Researcher: The target is a FERM domain-containing protein from Bacillota.

Target sequence: MKVYEMSFRDMDQKMVEIHGMKMVKLLEKMGLKLDNLYGALMYGYIDHNAGFIFEIVALETKKRNIEYRIVPIGVSCKIPRFDVQEMDIQILDNVNVELFQDKIDMVEKATEVSKELEELRLYKELDPSRHLEYPDDIMVYFLDEGKDVEACWVRLEGIQDGKMYGTVLTALHQNFGVKEKDTIYFGMTEMEDHKLACVWVKEDE

Starting minibinder sequence: MSLEEEIYERIKKGGYWRFFDDSPEEYYEASLDLLEPFRKSGIKDIPYENEKFEIVLGEDGQIILRPKNER

Backbone model:
């Protein structure tokens, strides 16, 4: 199964493997020079600002049998999902992670978010609006009477009083009274084709 | 020669630390931190072997896990 076919949720907090020539070439492009390089054993996680990331916990070599070259705890090598979207990935459900637990703990602590945002990551109805690389980024449609509809990416920060809120990541073309870096509150609505969209509606003056 | 000394000597001879943009000394210190999880698992020294795997020190100072169930 290709990485781009996976929900981020299926890979989040999971040990995963990617092997093969595409992965070998990526690792070599990053500067790695190892005989019999085969792939990488990695830990998948969400970084709120950097998107979906794989932390390499071991490099794989295979002459006859596979060997795992363990990456030291204080050493970090990260691969964004973007770089491996076309590669085949394997999710490892029954891996003994004891040797990697300290590195996993470091990643989890460094990427900790609010409980509200963690719960929003589980909310599957948002998925059609999520950025493929940045699970916390939502496409939000801006509605103001008399204007054309516009949309931009909004980085989800939480939920308050039944409304989601987040940070506008890009400028809009028309004057909605909303600028890049503004915090906005938005909701979901069912469109005419029964698809759910995230929508911001200008409040009455 | 202790395990720590052997790790250091092999790291200095190799160049693997350059991949991480480290000095040999920084990579060595990071490698020593890796030994604690092994000791928590009952692995006192390297090389180590049980029914399921081996752990060995590579010529370039890397710690290598070799599963035995591979054919």
């Amino acid at each position: 199964m290709k990485v781009y076919e996976m929900s981020f949720r299926d890979m989040d907090q999971k040990m995963v493997e990617i092997h093969g020539m595409k992965m070998v070439k990526l690792l070599e492009k990053m500067g790695l020079k190892l005989d019999n390089l085969y792939g990488a054993l990695m830990y998948g996680y969400i970084d709120h600002n950097a998107g979906f990331i794989f932390e390499i916990v071991a490099l794989e070599t295979k002459k006859r049998n596979i060997e795992y070259r363990i990456v030291p705890i204080g050493v970090s090598c990260k691969i964004p999902r973007f770089d491996v979207q076309e590669m085949d990935i394997q999710i490892l459900d029954n891996v003994n992670v004891e040797l990697f637990q300290d590195k996993i703990d470091m990643v989890e602590k460094a990427t900790e978010v609010s409980k509200e945002l963690e719960e929003l990551r589980l909310y599957k109805e948002l998925d059609p609006s999520r950025h493929l690389e940045y699970p916390d980024d939502i496409m939000v449609y801006f509605l103001d009477e008399g204007k054309d509809v516009e949309a931009c990416w909004v980085r989800l920060e939480g939920i308050q009083d039944g409304k989601m809120y987040g940070t506008v990541l890009t400028a809009l073309h028309q004057n909605f009274g909303v600028k890049e870096k503004d915090t906005i509150y938005f909701g979901m609505t069912e469109m005419e084709d029964h698809k759910l969209a995230c929508v911001w509606v200008k409040e009455d003056e | 020669m202790s395990l720590e000394e052997e790790i250091y000597e092999r790291i200095k001879k190799g160049g693997y630390w350059r991949f991480f943009d480290d000095s040999p000394e920084e990579y060595y210190e990071a490698s020593l931190d890796l030994l604690e999880p092994f000791r928590k698992s009952g692995i006192k020294d390297i090389p180590y072997e049980n029914e399921k795997f081996e752990i060995v020190l590579g010529e370039d100072g890397q710690i290598i896990l070799r599963p035995k169930n591979e054919r």

Modeller: Every structure and binding effect here is predicted, not measured.

Researcher: What does A30S/L65F do to the starting binder?

Modeller: Predicted binding is reduced. Ala30, in binder helix 3, rests on target Gly74, while Leu65, in strand 3, packs against target Tyr68 and shares a backbone hydrogen bond with it. The mutant cannot be placed reliably, and neither mutation can be blamed alone.

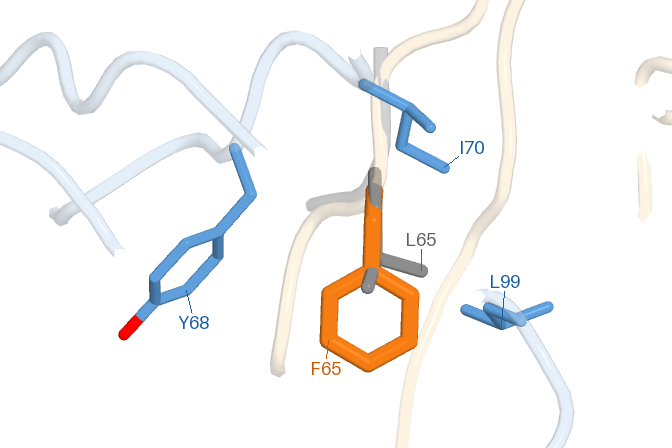
L65F beside target Tyr68, Ile70 and Leu99, with the old side chain gray, the new one orange and target residues blue. These views use one predicted model apiece and draw its polar contacts as dashes; the description keeps to bonds found in a majority of the models.

Researcher: And S41R, in helix 3?

Modeller: The modelled interaction gets stronger. Ser41 only grazes target Glu98 and Leu99, whereas arginine lies against Glu98 and hydrogen-bonds to its backbone, probably thanks to its longer reach. Binder Leu65 also gains contact with target Ile70 and Leu99. This mutant becomes the parent, the design that further mutations build on.

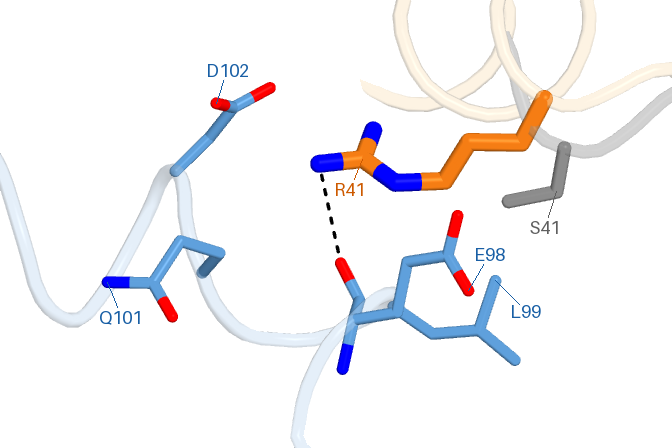
S41R with target Glu98, Leu99, Gln101 and Asp102.

Researcher: How does F53N, in strand 2, fare?

Modeller: It is computed to be highly unfavorable. Phe53 has no persistent target contact in the parent, and the mutant has no dependable pose, so contacts don't explain this. The aromatic ring may support the binder's fold in a way that small, polar asparagine cannot.

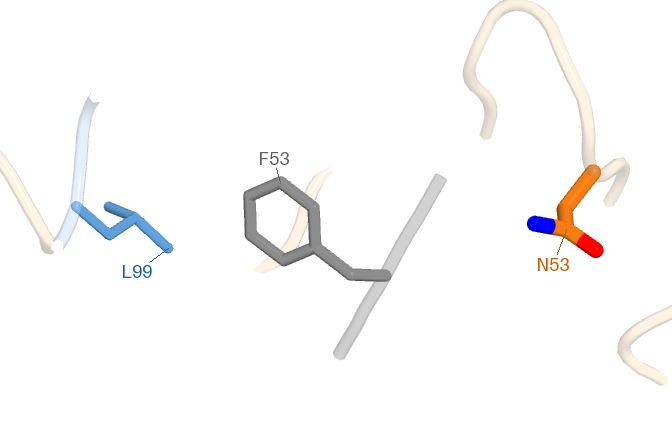
F53N overlaid on the parent's pose, near target Leu99.

Researcher: What about F19L, in helix 2?

Modeller: Predicted binding is reduced. Phe19 spans target Met30, Gly31, Leu32, Leu59 and Cys77, while leucine reaches only the target's Leu32 and Leu34. Binder Tyr27, Gln62 and Leu65 also lose contacts. This mostly nonpolar patch seems to suit a broad ring better.

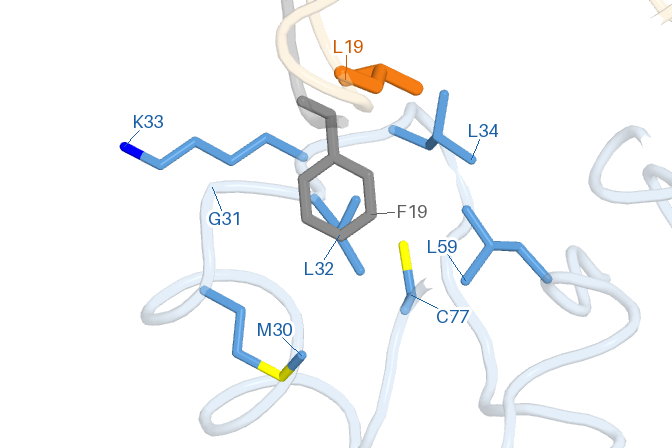
F19L among target Met30, Gly31, Leu32, Leu34, Leu59 and Cys77.

Researcher: What happens with S31E, in helix 3?

Modeller: Predicted binding is essentially unchanged, so the parent keeps serine. Ser31 just brushes target Pro72, and glutamate finds no lasting partner. Some packing elsewhere drops out, including binder Leu34 against target Ile73, at no evident cost.

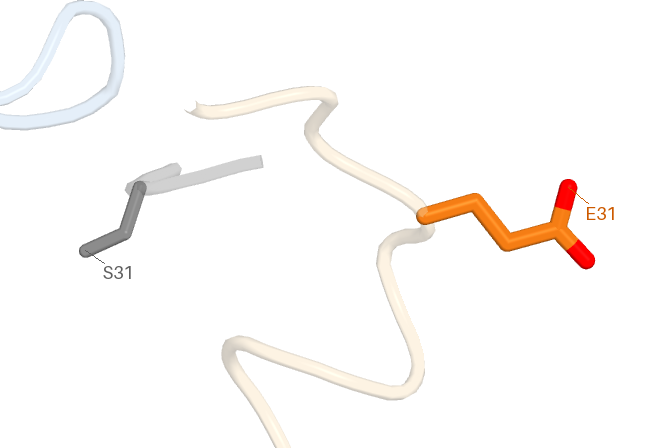
S31E, with the parent overlaid on the mutant's pose and no target residue near enough to show.

Researcher: And L34V, on the same binder helix?

Modeller: The modelled interaction gets weaker. Leucine sits against target Ile70 and Ile73, but valine touches Pro72 instead. Being shorter and branched near the backbone, it probably cannot bridge the two isoleucines.

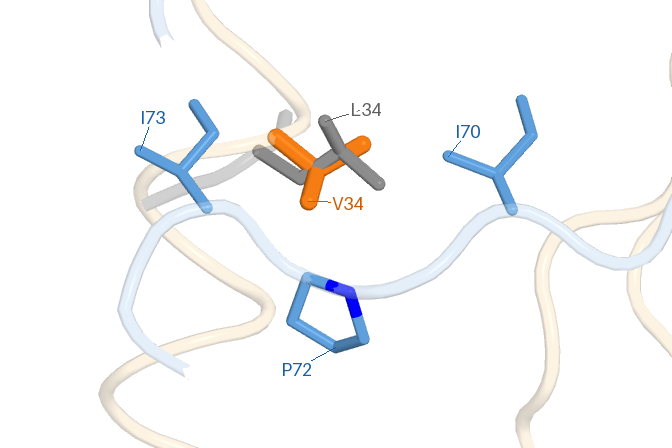
L34V with target Ile70, Pro72 and Ile73.

Researcher: What does I63Y do in strand 3?

Modeller: It sharply reduces predicted binding. Ile63 makes a backbone-to-backbone hydrogen bond with target Ile70, and the mutant's placement is uncertain. Tyrosine has the same backbone groups, so its bulk may be disturbing how the strand sits.

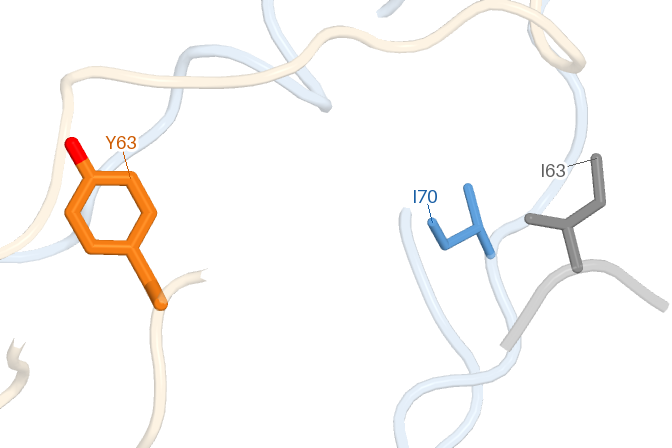
I63Y superimposed on the parent's pose, beside target Ile70.

Researcher: Back at position 41, how does R41V compare?

Modeller: It is computed to be unfavorable. Valine still touches target Glu98, but its side chain cannot hydrogen-bond to that residue's backbone. Binder Phe19 and Leu65 also lose some packing, and a new salt bridge from binder Lys40 to target Asp102 apparently doesn't compensate. Arg41 stays.

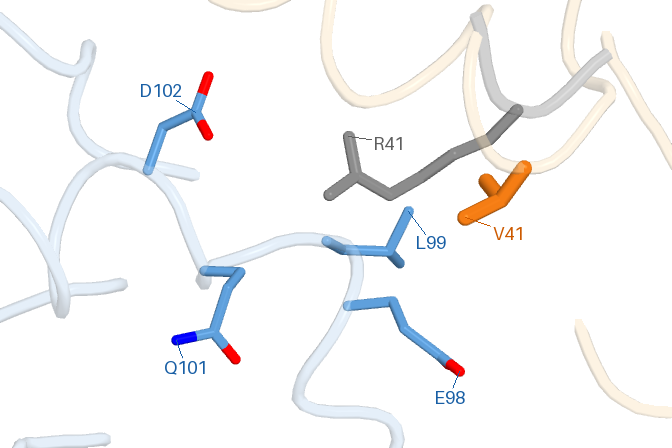
R41V near target Glu98, Leu99, Gln101 and Asp102.

Researcher: What about R66Y, in strand 3?

Modeller: The modelled interaction gets much weaker. Arg66 lies along target Glu67 and forms a salt bridge with it. Without a trustworthy pose for the mutant, losing the charge cannot be separated from introducing a rigid, bulky ring.

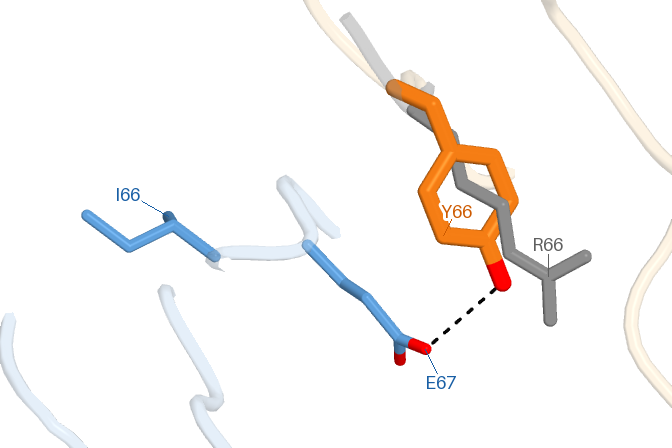
R66Y beside target Ile66 and Glu67.

Researcher: And I64V, on that strand too?

Modeller: Predicted binding stays about the same. Both side chains pack against target Glu67 and Arg69, and both have the branched shape that suits strands, so the extra carbon looks dispensable. The parent retains Ile64.

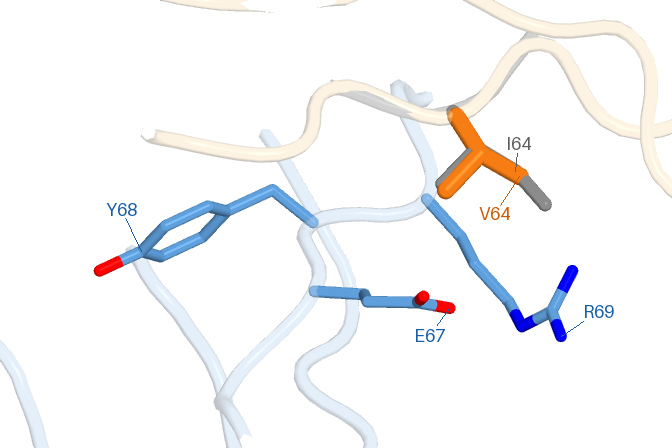
I64V with target Glu67, Tyr68 and Arg69.

Researcher: How does P37S, in helix 3, turn out?

Modeller: Predicted binding is greatly improved, making this the new parent. Pro37 rests on target Ile73 and Asp102. Serine gives up the Ile73 contact but stays against Asp102 and hydrogen-bonds to it. A hydroxyl suits that carboxylate, and removing proline may also relieve strain in the helix.

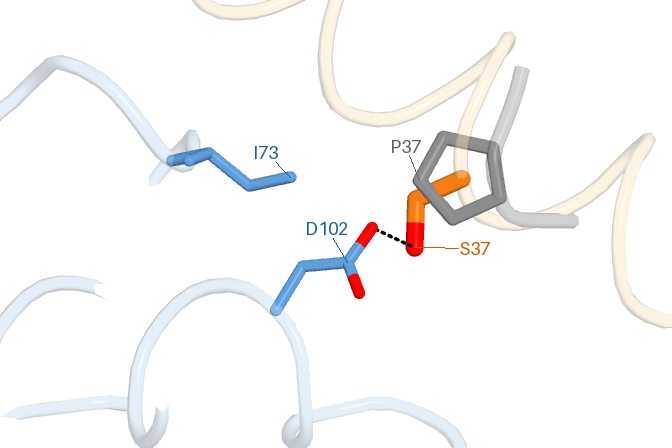
P37S with target Ile73 and Asp102.

Researcher: What comes of I63E/E70L?

Modeller: The pair is computed to be strongly unfavorable. In the parent, Ile63 bonds through its backbone to target Ile70, while the binder's loop residue Glu70 has no regular partner. The mutant yields no reliable pose. Given I63Y, I suspect the loss of isoleucine, but neither mutation is isolated.

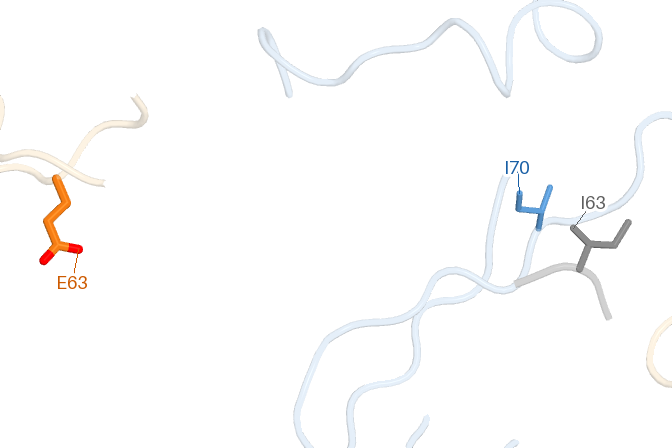
I63E overlaid on the parent's pose, next to target Ile70.

Researcher: And F19P, in helix 2?

Modeller: Predicted binding is greatly reduced. In this parent, Phe19 covers target Gly31, Leu32 and Leu34. Where the mutant sits is unclear, but proline removes the aromatic surface and may distort the helix as well.

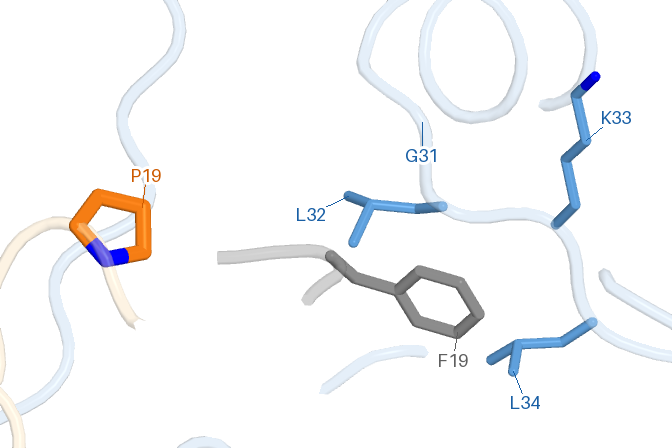
F19P placed on the parent's pose, with target Gly31, Leu32, Lys33 and Leu34.

Researcher: What does D21A/D33R do?

Modeller: The modelled interaction gets stronger, and both mutations join the parent. In a binder loop, Asp21 has no consistent contact, and alanine lightly touches target Val75. In helix 3, Arg33 keeps aspartate's packing against target Ile73 and adds a hydrogen bond to its backbone, which binder Ala30 now bonds to as well. Binder Tyr16 and Phe20 gain contact with target Leu59, though Phe20 leaves target Leu32. Either mutation, or both, could be responsible.

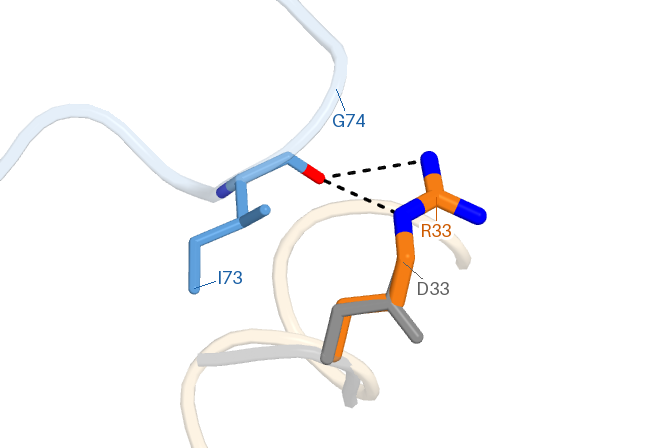
D33R beside target Ile73 and Gly74.

Researcher: Then how does R33V compare?

Modeller: Predicted binding is about unchanged, and Arg33 stays. Valine still packs against target Ile73 without the hydrogen bond, so that bond seems to add little. The preceding gain may owe more to replacing one or both aspartates than to arginine itself.

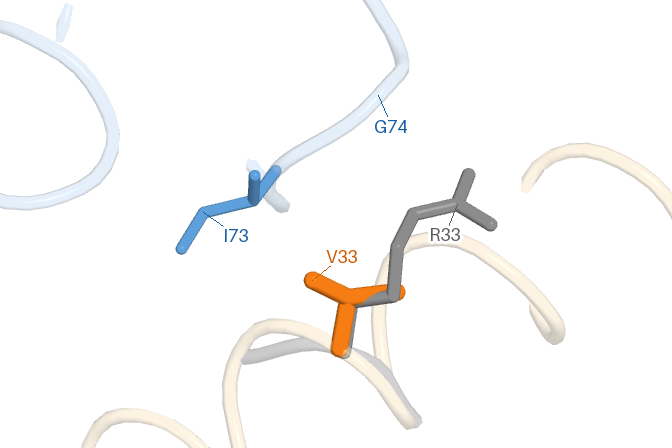
R33V with target Ile73 and Gly74.

Researcher: What happens with R66E?

Modeller: It is computed to be roughly neutral and isn't carried forward. Glutamate still lies against target Glu67, although the salt bridge gives way to neighboring like charges. Positive charge therefore looks unnecessary here. The trouble with R66Y, on an earlier parent, more plausibly comes from the ring.

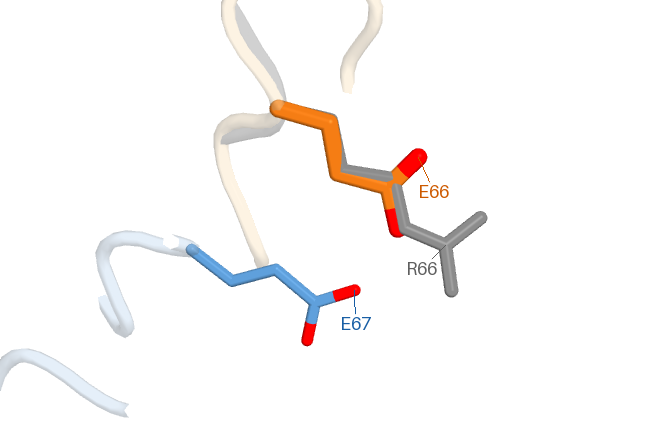
R66E next to target Glu67.

Researcher: And Y27L, in helix 3?

Modeller: The modelled interaction weakens. Both residues touch target Pro72, and binder Arg33 loses its hydrogen bond to the backbone of target Ile73. R33V sheds that bond harmlessly, so the contacts don't fully explain this. An aromatic face may simply fit against proline better.

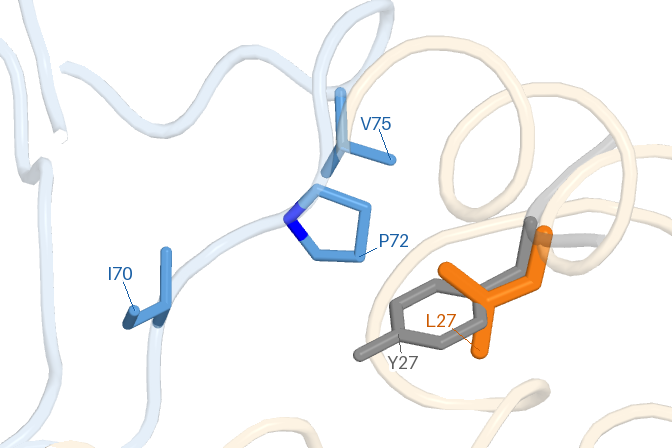
Y27L with target Ile70, Pro72 and Val75.

Researcher: What about R33T/R41Y?

Modeller: Predicted binding is much the same, so the parent stands. Thr33, like valine, keeps the packing against target Ile73 without the hydrogen bond. Tyr41 preserves both the contact with target Glu98 and the bond to its backbone, but lacks the salt bridge Arg41 makes to target Asp102 in this parent. That suggests reach and a hydrogen-bond donor matter more than charge, though R41Y isn't seen alone.

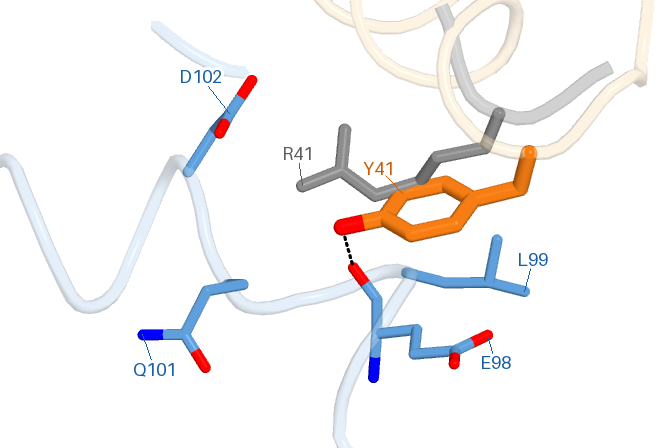
R41Y with target Glu98, Leu99, Gln101 and Asp102.

Researcher: Which design ranks best overall?

Modeller: The one carrying D21A/D33R/P37S/S41R. Its predicted binding is greatly improved over the start, and its interface is modelled with confidence.

Its sequence: MSLEEEIYERIKKGGYWRFFADSPEEYYEASLRLLESFRKRGIKDIPYENEKFEIVLGEDGQIILRPKNER

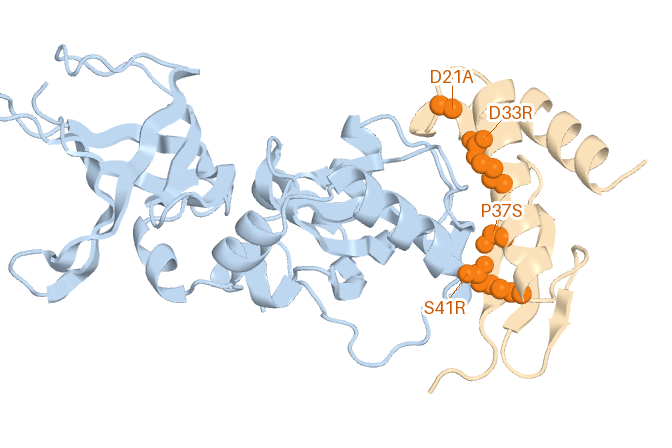
The whole final complex, with the target pale blue, the binder pale orange and the D21A/D33R/P37S/S41R side chains as orange spheres.

Researcher: So what does this target want from a binder?

Modeller: The predictions favor broad nonpolar packing: aromatic Phe19 on the patch around target Leu32, aromatic Tyr27 on target Pro72, and leucine at binder position 34 reaching target Ile70 and Ile73. Binder Ile63 and Leu65 add backbone pairing with target Ile70 and Tyr68.

At the target's helix, they favor hydrogen-bond donors: a small serine at binder position 37 for Asp102, and a long side chain such as arginine at 41 for the Glu98 backbone. They also favor replacing the binder's aspartates at 21 and 33, judged as a pair.

Binder positions 31 and 66 tolerate glutamate, and 33 and 64 tolerate valine. The predictions argue against proline at 19 or 37, the smaller side chains tried at 19, 27, 34 and 41, asparagine at 53, and tyrosine at 63 or 66.